User: The target is the catalytic subunit of a bacterial molybdopterin synthase: MKKIFTQREPIEIGLILAENSMPHDGSDVVFIGKVRNNSRSKEVLFIDYEIYDSMAIKEMSKIADEAIEKWNLSRVIIVHRYGRVNIGEASIVIITSSPHREESYSGSRYIIDEIKKRVPIWKKEYYTDGSEWIGDRN

The starting design is a 64-residue minibinder: MKRVSDMTREELERRKEELEREMTALVRALYENSGGSREKRELLMKAMKSIMKELREIERELAR

Predicted starting complex, target first:
Amino acid sequence: MKKIFTQREPIEIGLILAENSMPHDGSDVVFIGKVRNNSRSKEVLFIDYEIYDSMAIKEMSKIADEAIEKWNLSRVIIVHRYGRVNIGEASIVIITSSPHREESYSGSRYIIDEIKKRVPIWKKEYYTDGSEWIGDRN
Amino acid sequence: MKRVSDMTREELERRKEELEREMTALVRALYENSGGSREKRELLMKAMKSIMKELREIERELAR
């Protein structure tokens, strides 16, 4: 099962976690990427994420398919926000599920690393004295 | 260069594929320059926004 979303609204992580995986799954790995109040020694006030949404969904779907094939995952859920994301809020949630934990960890790590390299989502960090465009590595 | 409104469906699909490949390269370059100079990042962002604008035009035309 594969579910890929982009949304402006805060991610309802509890609702996503309440959704059942398959009976044969012995693990869920949850990655939550959050906006921090500090970047490169500057205080961050908030972040605006920009996205080219049709390509972003397509690329995240391809990345999910790659992870499913590599580790025989039973479930991948990816939710990425766009627009303004405040300090402490989740900007991305990734869930991977499989019978055993090692494959779920490997899938989760692969997905987040590939998203940062391939998906047309980028951020503008706002500080007390200006703003700056940043790649998603930070 | 031919206007998006004057392209055939086949031309639109081909142009979309070209622009998506360019976007992929720029996304990778921005990732590699996340710790690099502000000027380089701004140049990459300008290029990405220009491509995004054309891609959105193409998508709108294909949806007709």

Where does it sit?

Model: Its two helices cover a hydrophobic patch formed by target Tyr52, Met55, Pro120, Trp122 and Trp133, bordered by charged residues such as Glu50, Lys58, Lys117 and Glu132. All structures and effects described here come from computation, and none is measured.

User: What does Lys49Val do in the binder's second helix?

Model: It is predicted to impair binding. Lys49 forms a salt bridge with target Glu50 and lies against Trp133, whereas valine makes no lasting contact with the target. A short, uncharged side chain probably cannot span the gap. The starting design remains the template, the best design so far, on which the next variant is built.

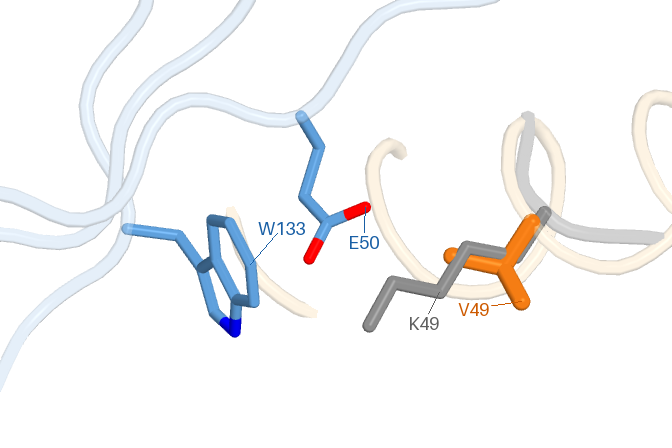
Lys49Val is shown with the old side chain in gray, the new one in orange, and target Glu50 and Trp133 in blue. Dashes in these pictures mark polar contacts in a single prediction; the discussion ignores those that don't recur across predictions.

User: What about Tyr31Met with Ser34Asn?

Model: This variant ranks far lower. Tyr31, in the first helix, rests on target Lys116, Lys117 and Arg137, and methionine keeps only the lysines. In the binder's loop, Asn34 gains a hydrogen bond to the backbone of target Gly135, while binder Arg28 leaves Lys117. Losing the broad aromatic ring may be the cost, but neither mutation is tested alone.

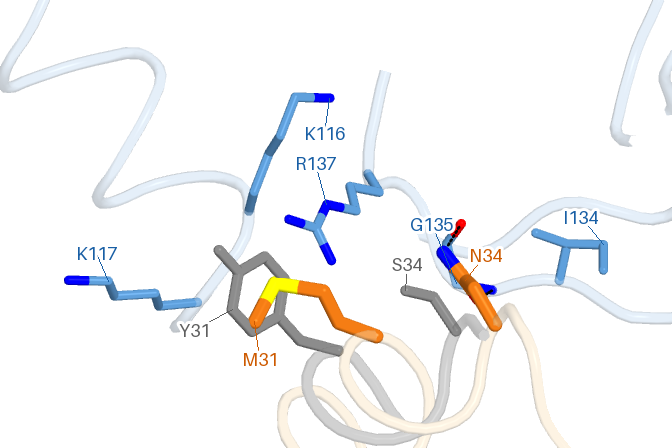
Tyr31Met and Ser34Asn appear beside target Lys116, Lys117, Gly135 and Arg137.

User: And Lys49Arg?

Model: Computed binding goes up. Arginine preserves the salt bridge to target Glu50 and the contact with Trp133, and it also reaches Trp122. Binder Met23 now meets Trp122 too, although Arg28 loses its packing against target Lys117. The flat guanidinium group plausibly suits a spot where an acid adjoins aromatic rings. Lys49Arg enters the template.

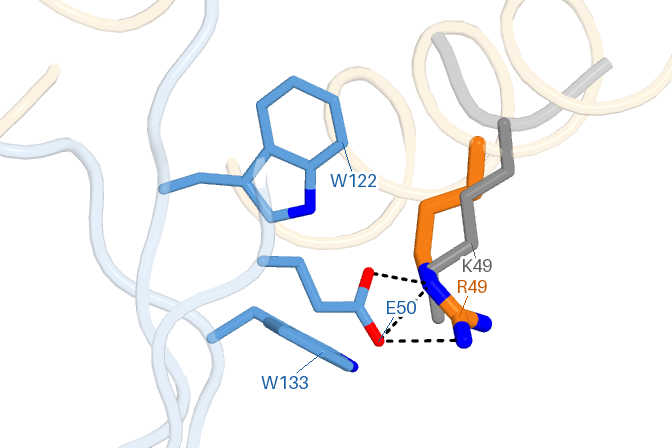
Lys49Arg is drawn with target Glu50, Trp122 and Trp133.

User: How does Tyr31Arg with Ser34Glu fare?

Model: The predicted effect is strongly negative. Arg31 hydrogen-bonds to the backbone of target Lys116 and Lys117 but lacks tyrosine's contact with Arg137. Ser34 hydrogen-bonds to that same arginine in the template, while Glu34 lies against target Arg40 and Ile134 instead. Binder Met23 and Val27 also lose some packing, so the new bonds may come at the price of a poorly seated first helix.

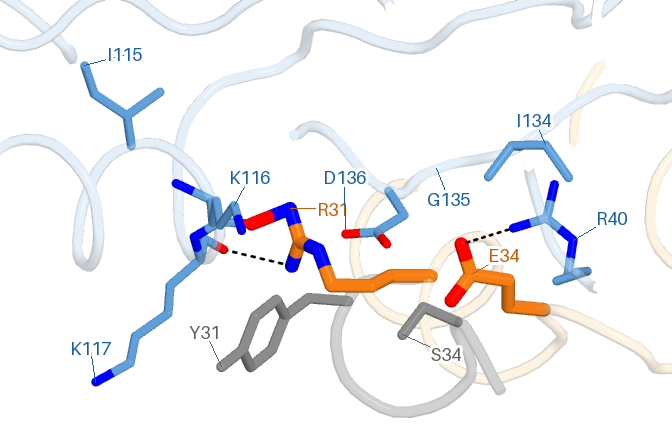
Tyr31Arg and Ser34Glu are shown among target Arg40, Lys116, Lys117 and Ile134.

User: What happens with Arg41Ser and Glu59Ile?

Model: Together they are expected to hurt considerably. Near one end of the second helix, serine gives up Arg41's salt bridge to target Glu132, which binder Arg38 takes over. Near the other, isoleucine still touches target Tyr52 but cannot make glutamate's hydrogen bonds to Tyr52 and Ser54. Either polar loss could contribute.

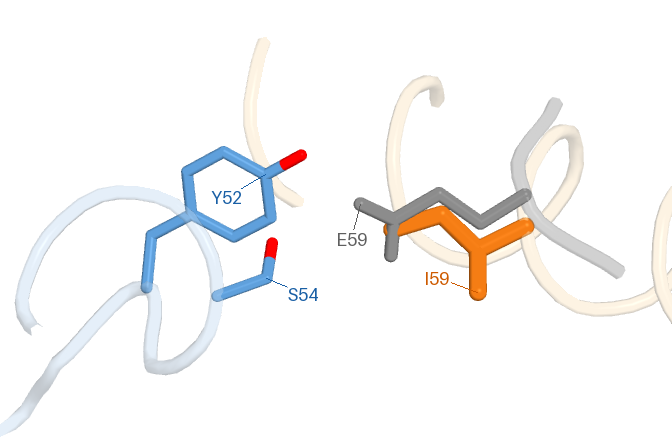
Glu59Ile appears with target Tyr52 and Ser54.

User: And Met23Trp with Met45Leu?

Model: That pair ranks much lower. In the template, Met23 nestles among target Met55, Pro120 and Trp122, and Met45 lies on Trp122 and Trp133. The variant cannot be placed reliably on the target, so there are no new contacts to interpret. Tryptophan may be too bulky here, though that is only a guess.

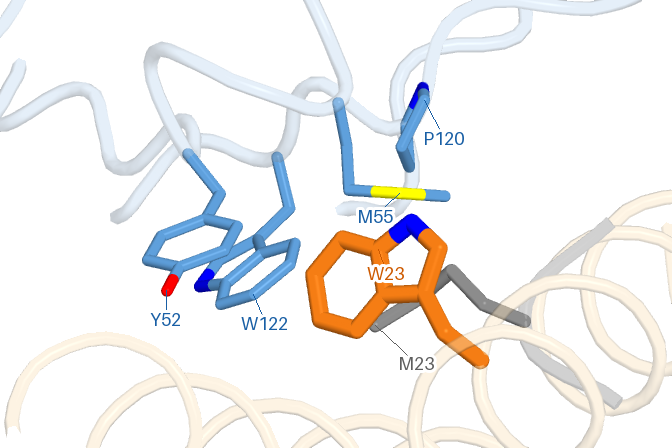
Met23Trp is shown with target Tyr52, Met55, Pro120 and Trp122.

User: What do Thr24Asn and Arg38Tyr do?

Model: Computed binding goes down. Position 24 only grazes the target with either side chain. Arg38 hydrogen-bonds to the backbone of target Ser131 and leans on Glu132, while tyrosine merely brushes Glu132 and Trp133. Binder Tyr31 and Ser34 also stop packing against target Arg137, and binder Met23 leaves Trp122, so the cost may be spread across the interface.

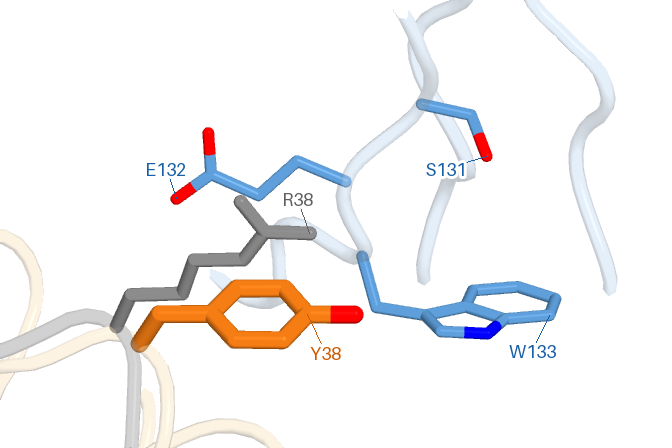
Arg38Tyr is drawn beside target Ser131, Glu132 and Trp133.

User: What about Met52Arg alone?

Model: The ranking is essentially unchanged. Arginine retains methionine's packing against target Tyr52 and Trp122, adding a salt bridge to Glu50 and a hydrogen bond to the Ile51 backbone. However, binder Arg49 comes away from both target tryptophans, which may cancel the gain. The template keeps Met52.

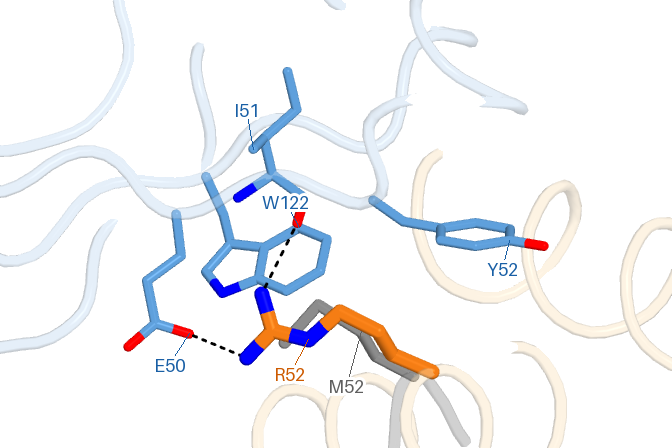
Met52Arg appears with target Glu50, Ile51, Tyr52 and Trp122.

User: And Leu55Phe?

Model: It is predicted to impair binding severely. Leucine sits against target Tyr52, whereas phenylalanine contacts target Met55. Farther away, binder Arg49 loses its salt bridge, Arg38 its backbone hydrogen bond and Met23 its contact with target Trp122. The larger ring seems to disturb the fit well beyond its own position.

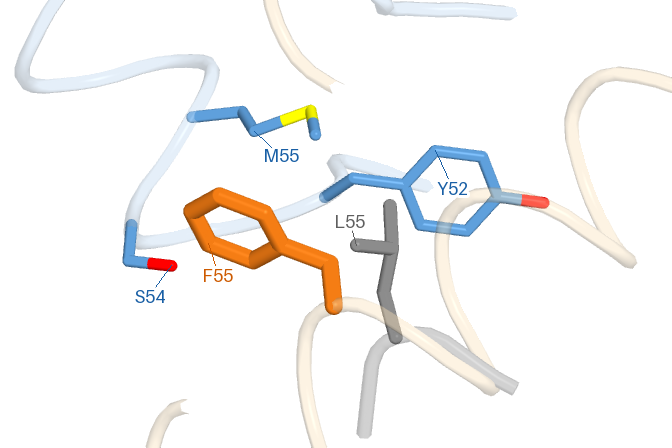
Leu55Phe is shown near target Tyr52, Ser54 and Met55.

User: How does Glu20Phe with Arg49Leu compare?

Model: It ranks far below the template. Each mutation removes a salt bridge, Glu20's with target Lys58 and Arg49's with target Glu50. Phe20 meets target Tyr52 in place of Met55, and Leu49 keeps Trp133 but not Trp122. Hydrophobic contact apparently does not make up for charge pairing at the rim of the patch.

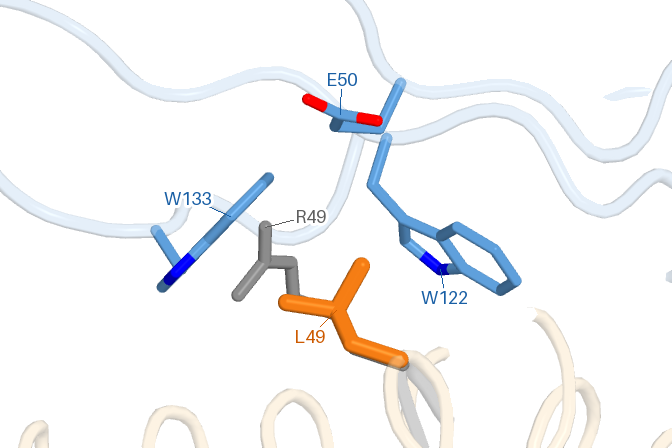
Arg49Leu is drawn with target Glu50, Trp122 and Trp133.

User: What about Arg41Leu with Leu55Ile?

Model: The predicted effect is negative. Leu41 cannot pair with target Glu132 and only skims Trp133. Binder Arg38 again picks up the salt bridge while losing its bond to target Ser131. Ile55 still contacts target Tyr52, but binder Glu59 no longer packs there. The loss of Arg41 is a plausible cause, though it is not isolated.

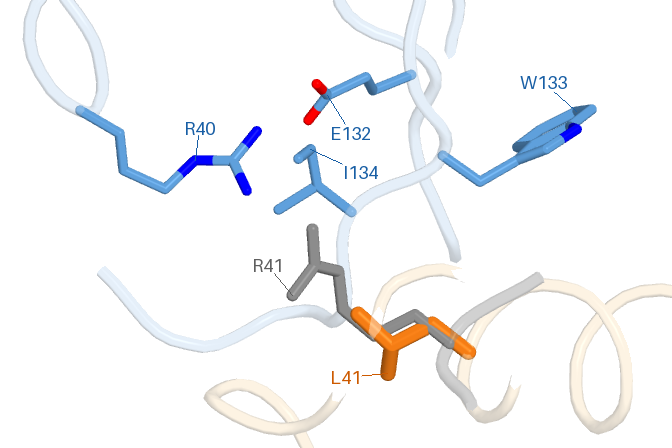
Arg41Leu appears among target Arg40, Glu132, Trp133 and Ile134.

User: And Glu20Ala with Leu55Phe?

Model: Computed binding goes down sharply. Alanine forfeits the salt bridge to target Lys58 and hardly reaches Met55. Phe55 again trades target Tyr52 for Met55, and binder Met23 and Met52 both lose target Trp122. Since Leu55Phe alone already ranks far lower, the share due to Glu20Ala is unclear.

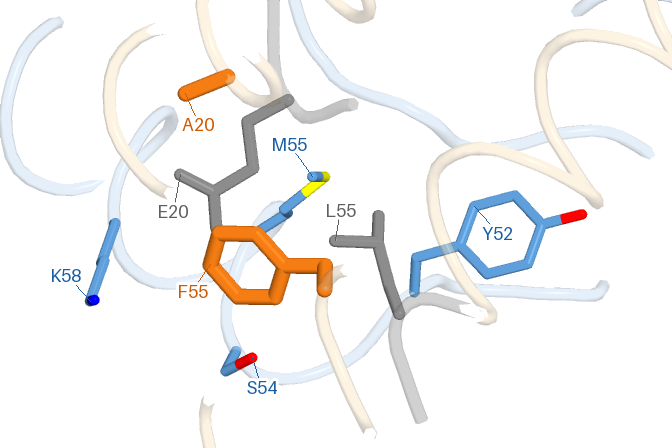
Glu20Ala and Leu55Phe are shown with target Tyr52, Ser54, Met55 and Lys58.

User: What comes of Arg28Tyr with Glu59Asn?

Model: Predicted binding stays about level, and the template is unchanged. Tyr28 settles against target Lys117, which Arg28 scarcely reaches in the template. Asn59 keeps a hydrogen bond to target Tyr52 but loses the packing there and the bond to Ser54. Position 59 may therefore not need a charge, unless the two mutations offset each other.

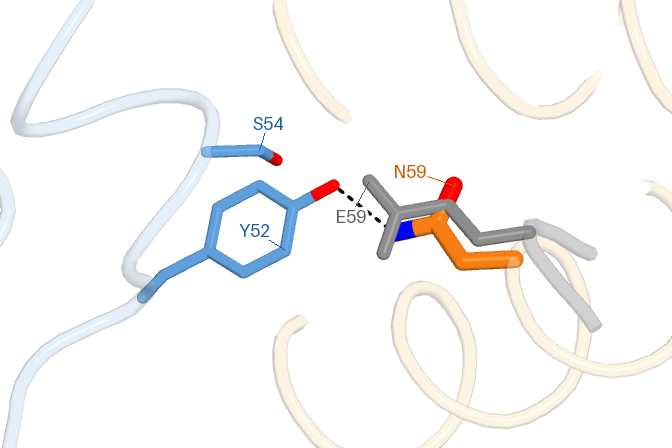
Glu59Asn is drawn beside target Tyr52 and Ser54.

User: And Thr24Ser with Glu59Asp?

Model: This variant ranks higher and becomes the template. Ser24, like threonine, makes only glancing contact with target Met55. The shorter Asp59 retains the hydrogen bond and packing with target Tyr52 but lets go of Ser54. Binder Arg56 gains packing against Tyr52, while Tyr31 loses target Arg137 and Arg38 loses its bond to target Ser131. These mixed changes do not clearly explain the gain.

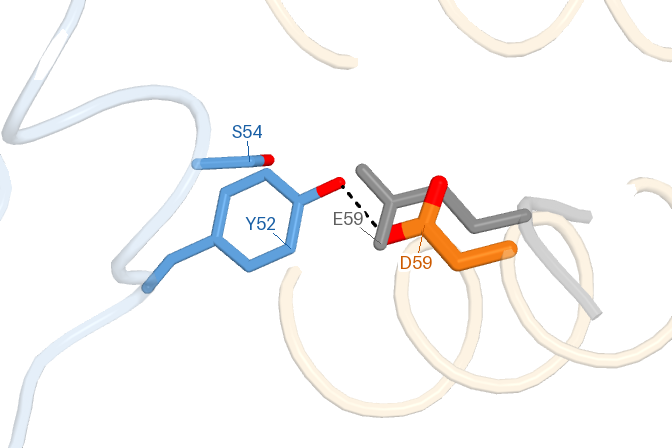
Glu59Asp appears with target Tyr52 and Ser54.

User: What about Met45Leu with Leu55Phe?

Model: The combination is expected to hurt. Leu45 holds on to target Trp122 and Trp133 and adds Ile134. Phe55 stays on target Tyr52 this time, but binder Arg56 loses its packing with that residue and Asp59 its hydrogen bond. Phenylalanine may be crowding its neighbors, consistent with the other variants that carry it.

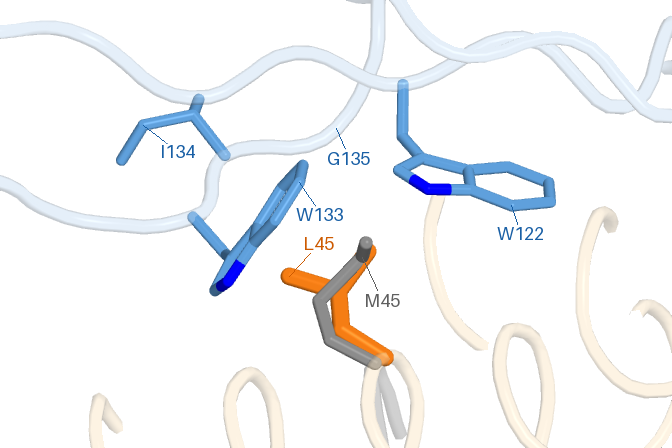
Met45Leu is shown near target Trp122, Trp133, Ile134 and Gly135.

User: How do Leu55Met and Asp59Val fare?

Model: They rank far lower. Both original residues contact target Tyr52, and valine cannot reproduce aspartate's hydrogen bond. No dependable binding arrangement is predicted for the variant, so a weakened hold on Tyr52 is only a possible explanation.

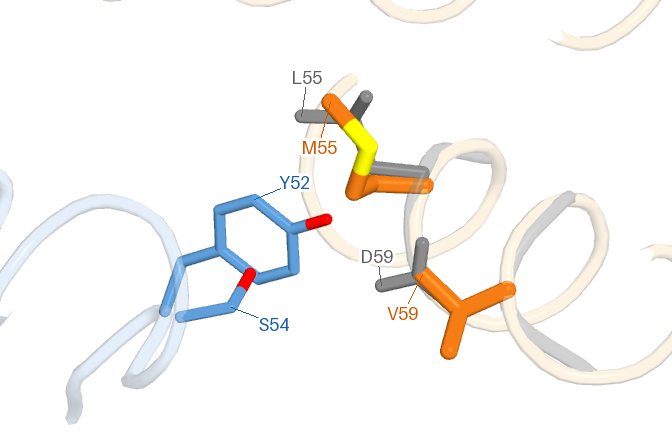
Leu55Met and Asp59Val are laid onto the earlier design's pose, beside target Tyr52 and Ser54.

User: And Met45Val with Met52Arg?

Model: The pair is predicted to improve binding, and both mutations are kept. The smaller Val45 still contacts target Trp122 and Trp133. Arg52 preserves packing with target Tyr52 and Trp122 and adds the Glu50 salt bridge and Ile51 backbone bond, this time without binder Arg49 leaving the tryptophans. Binder Tyr31 also gains target Asp136 and Arg137. Valine may make room for both arginines, but the template has changed since Met52Arg was tried alone, so the credit cannot be assigned.

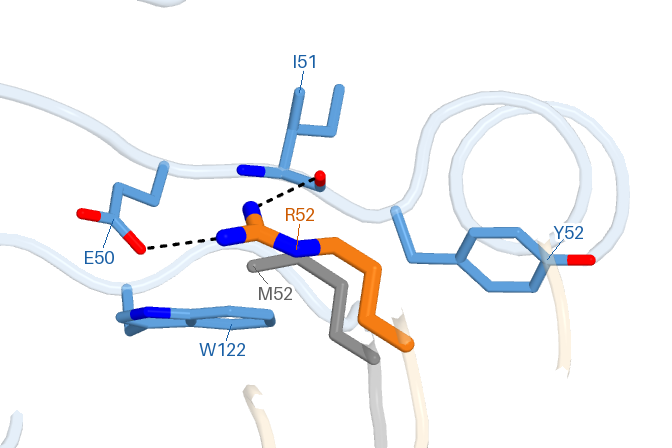
Met52Arg is drawn among target Glu50, Ile51, Tyr52 and Trp122.

User: Which design is best overall, and what does this target want from a binder?

Model: The best carries Thr24Ser, Met45Val, Lys49Arg, Met52Arg and Glu59Asp. It ranks far higher than the start and has a confidently predicted interface: MKRVSDMTREELERRKEELEREMSALVRALYENSGGSREKRELLVKAMRSIRKELREIDRELAR

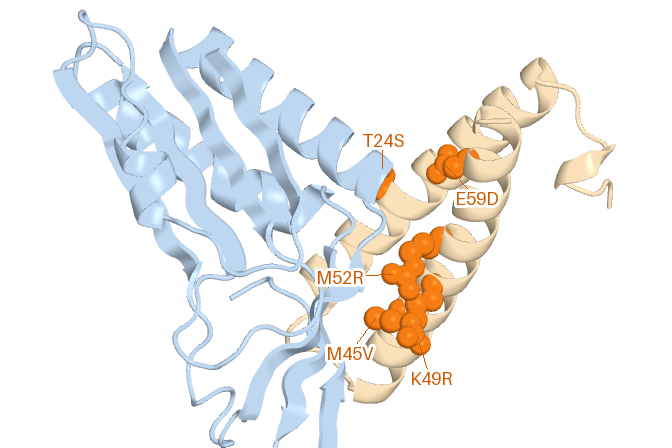
The final complex has the target in pale blue, the binder in pale orange and the side chains that differ from the start as orange spheres.

The predictions favor a hydrophobic center of moderately sized side chains. Binder Met23 and Val27 cover the region around target Pro120, Val45 and Met48 meet target Trp122, and Leu55 rests on target Tyr52. At the edge, the ring of binder Tyr31 lies along target Lys116, Lys117 and Arg137.

Around that center, they favor complementary charges: arginines at binder positions 49 and 52 for target Glu50 and the nearby rings, Arg38 and Arg41 near target Glu132, and Glu20 opposite target Lys58. Position 59 appears to suit a polar side chain that can hydrogen-bond to target Tyr52.

The clearest things to avoid are a short hydrophobic residue at 49 and phenylalanine at 55. Variants that replace Glu20, Tyr31, Arg38 or Arg41, enlarge Met23 or make position 59 hydrophobic also rank lower, although that evidence comes only from paired mutations.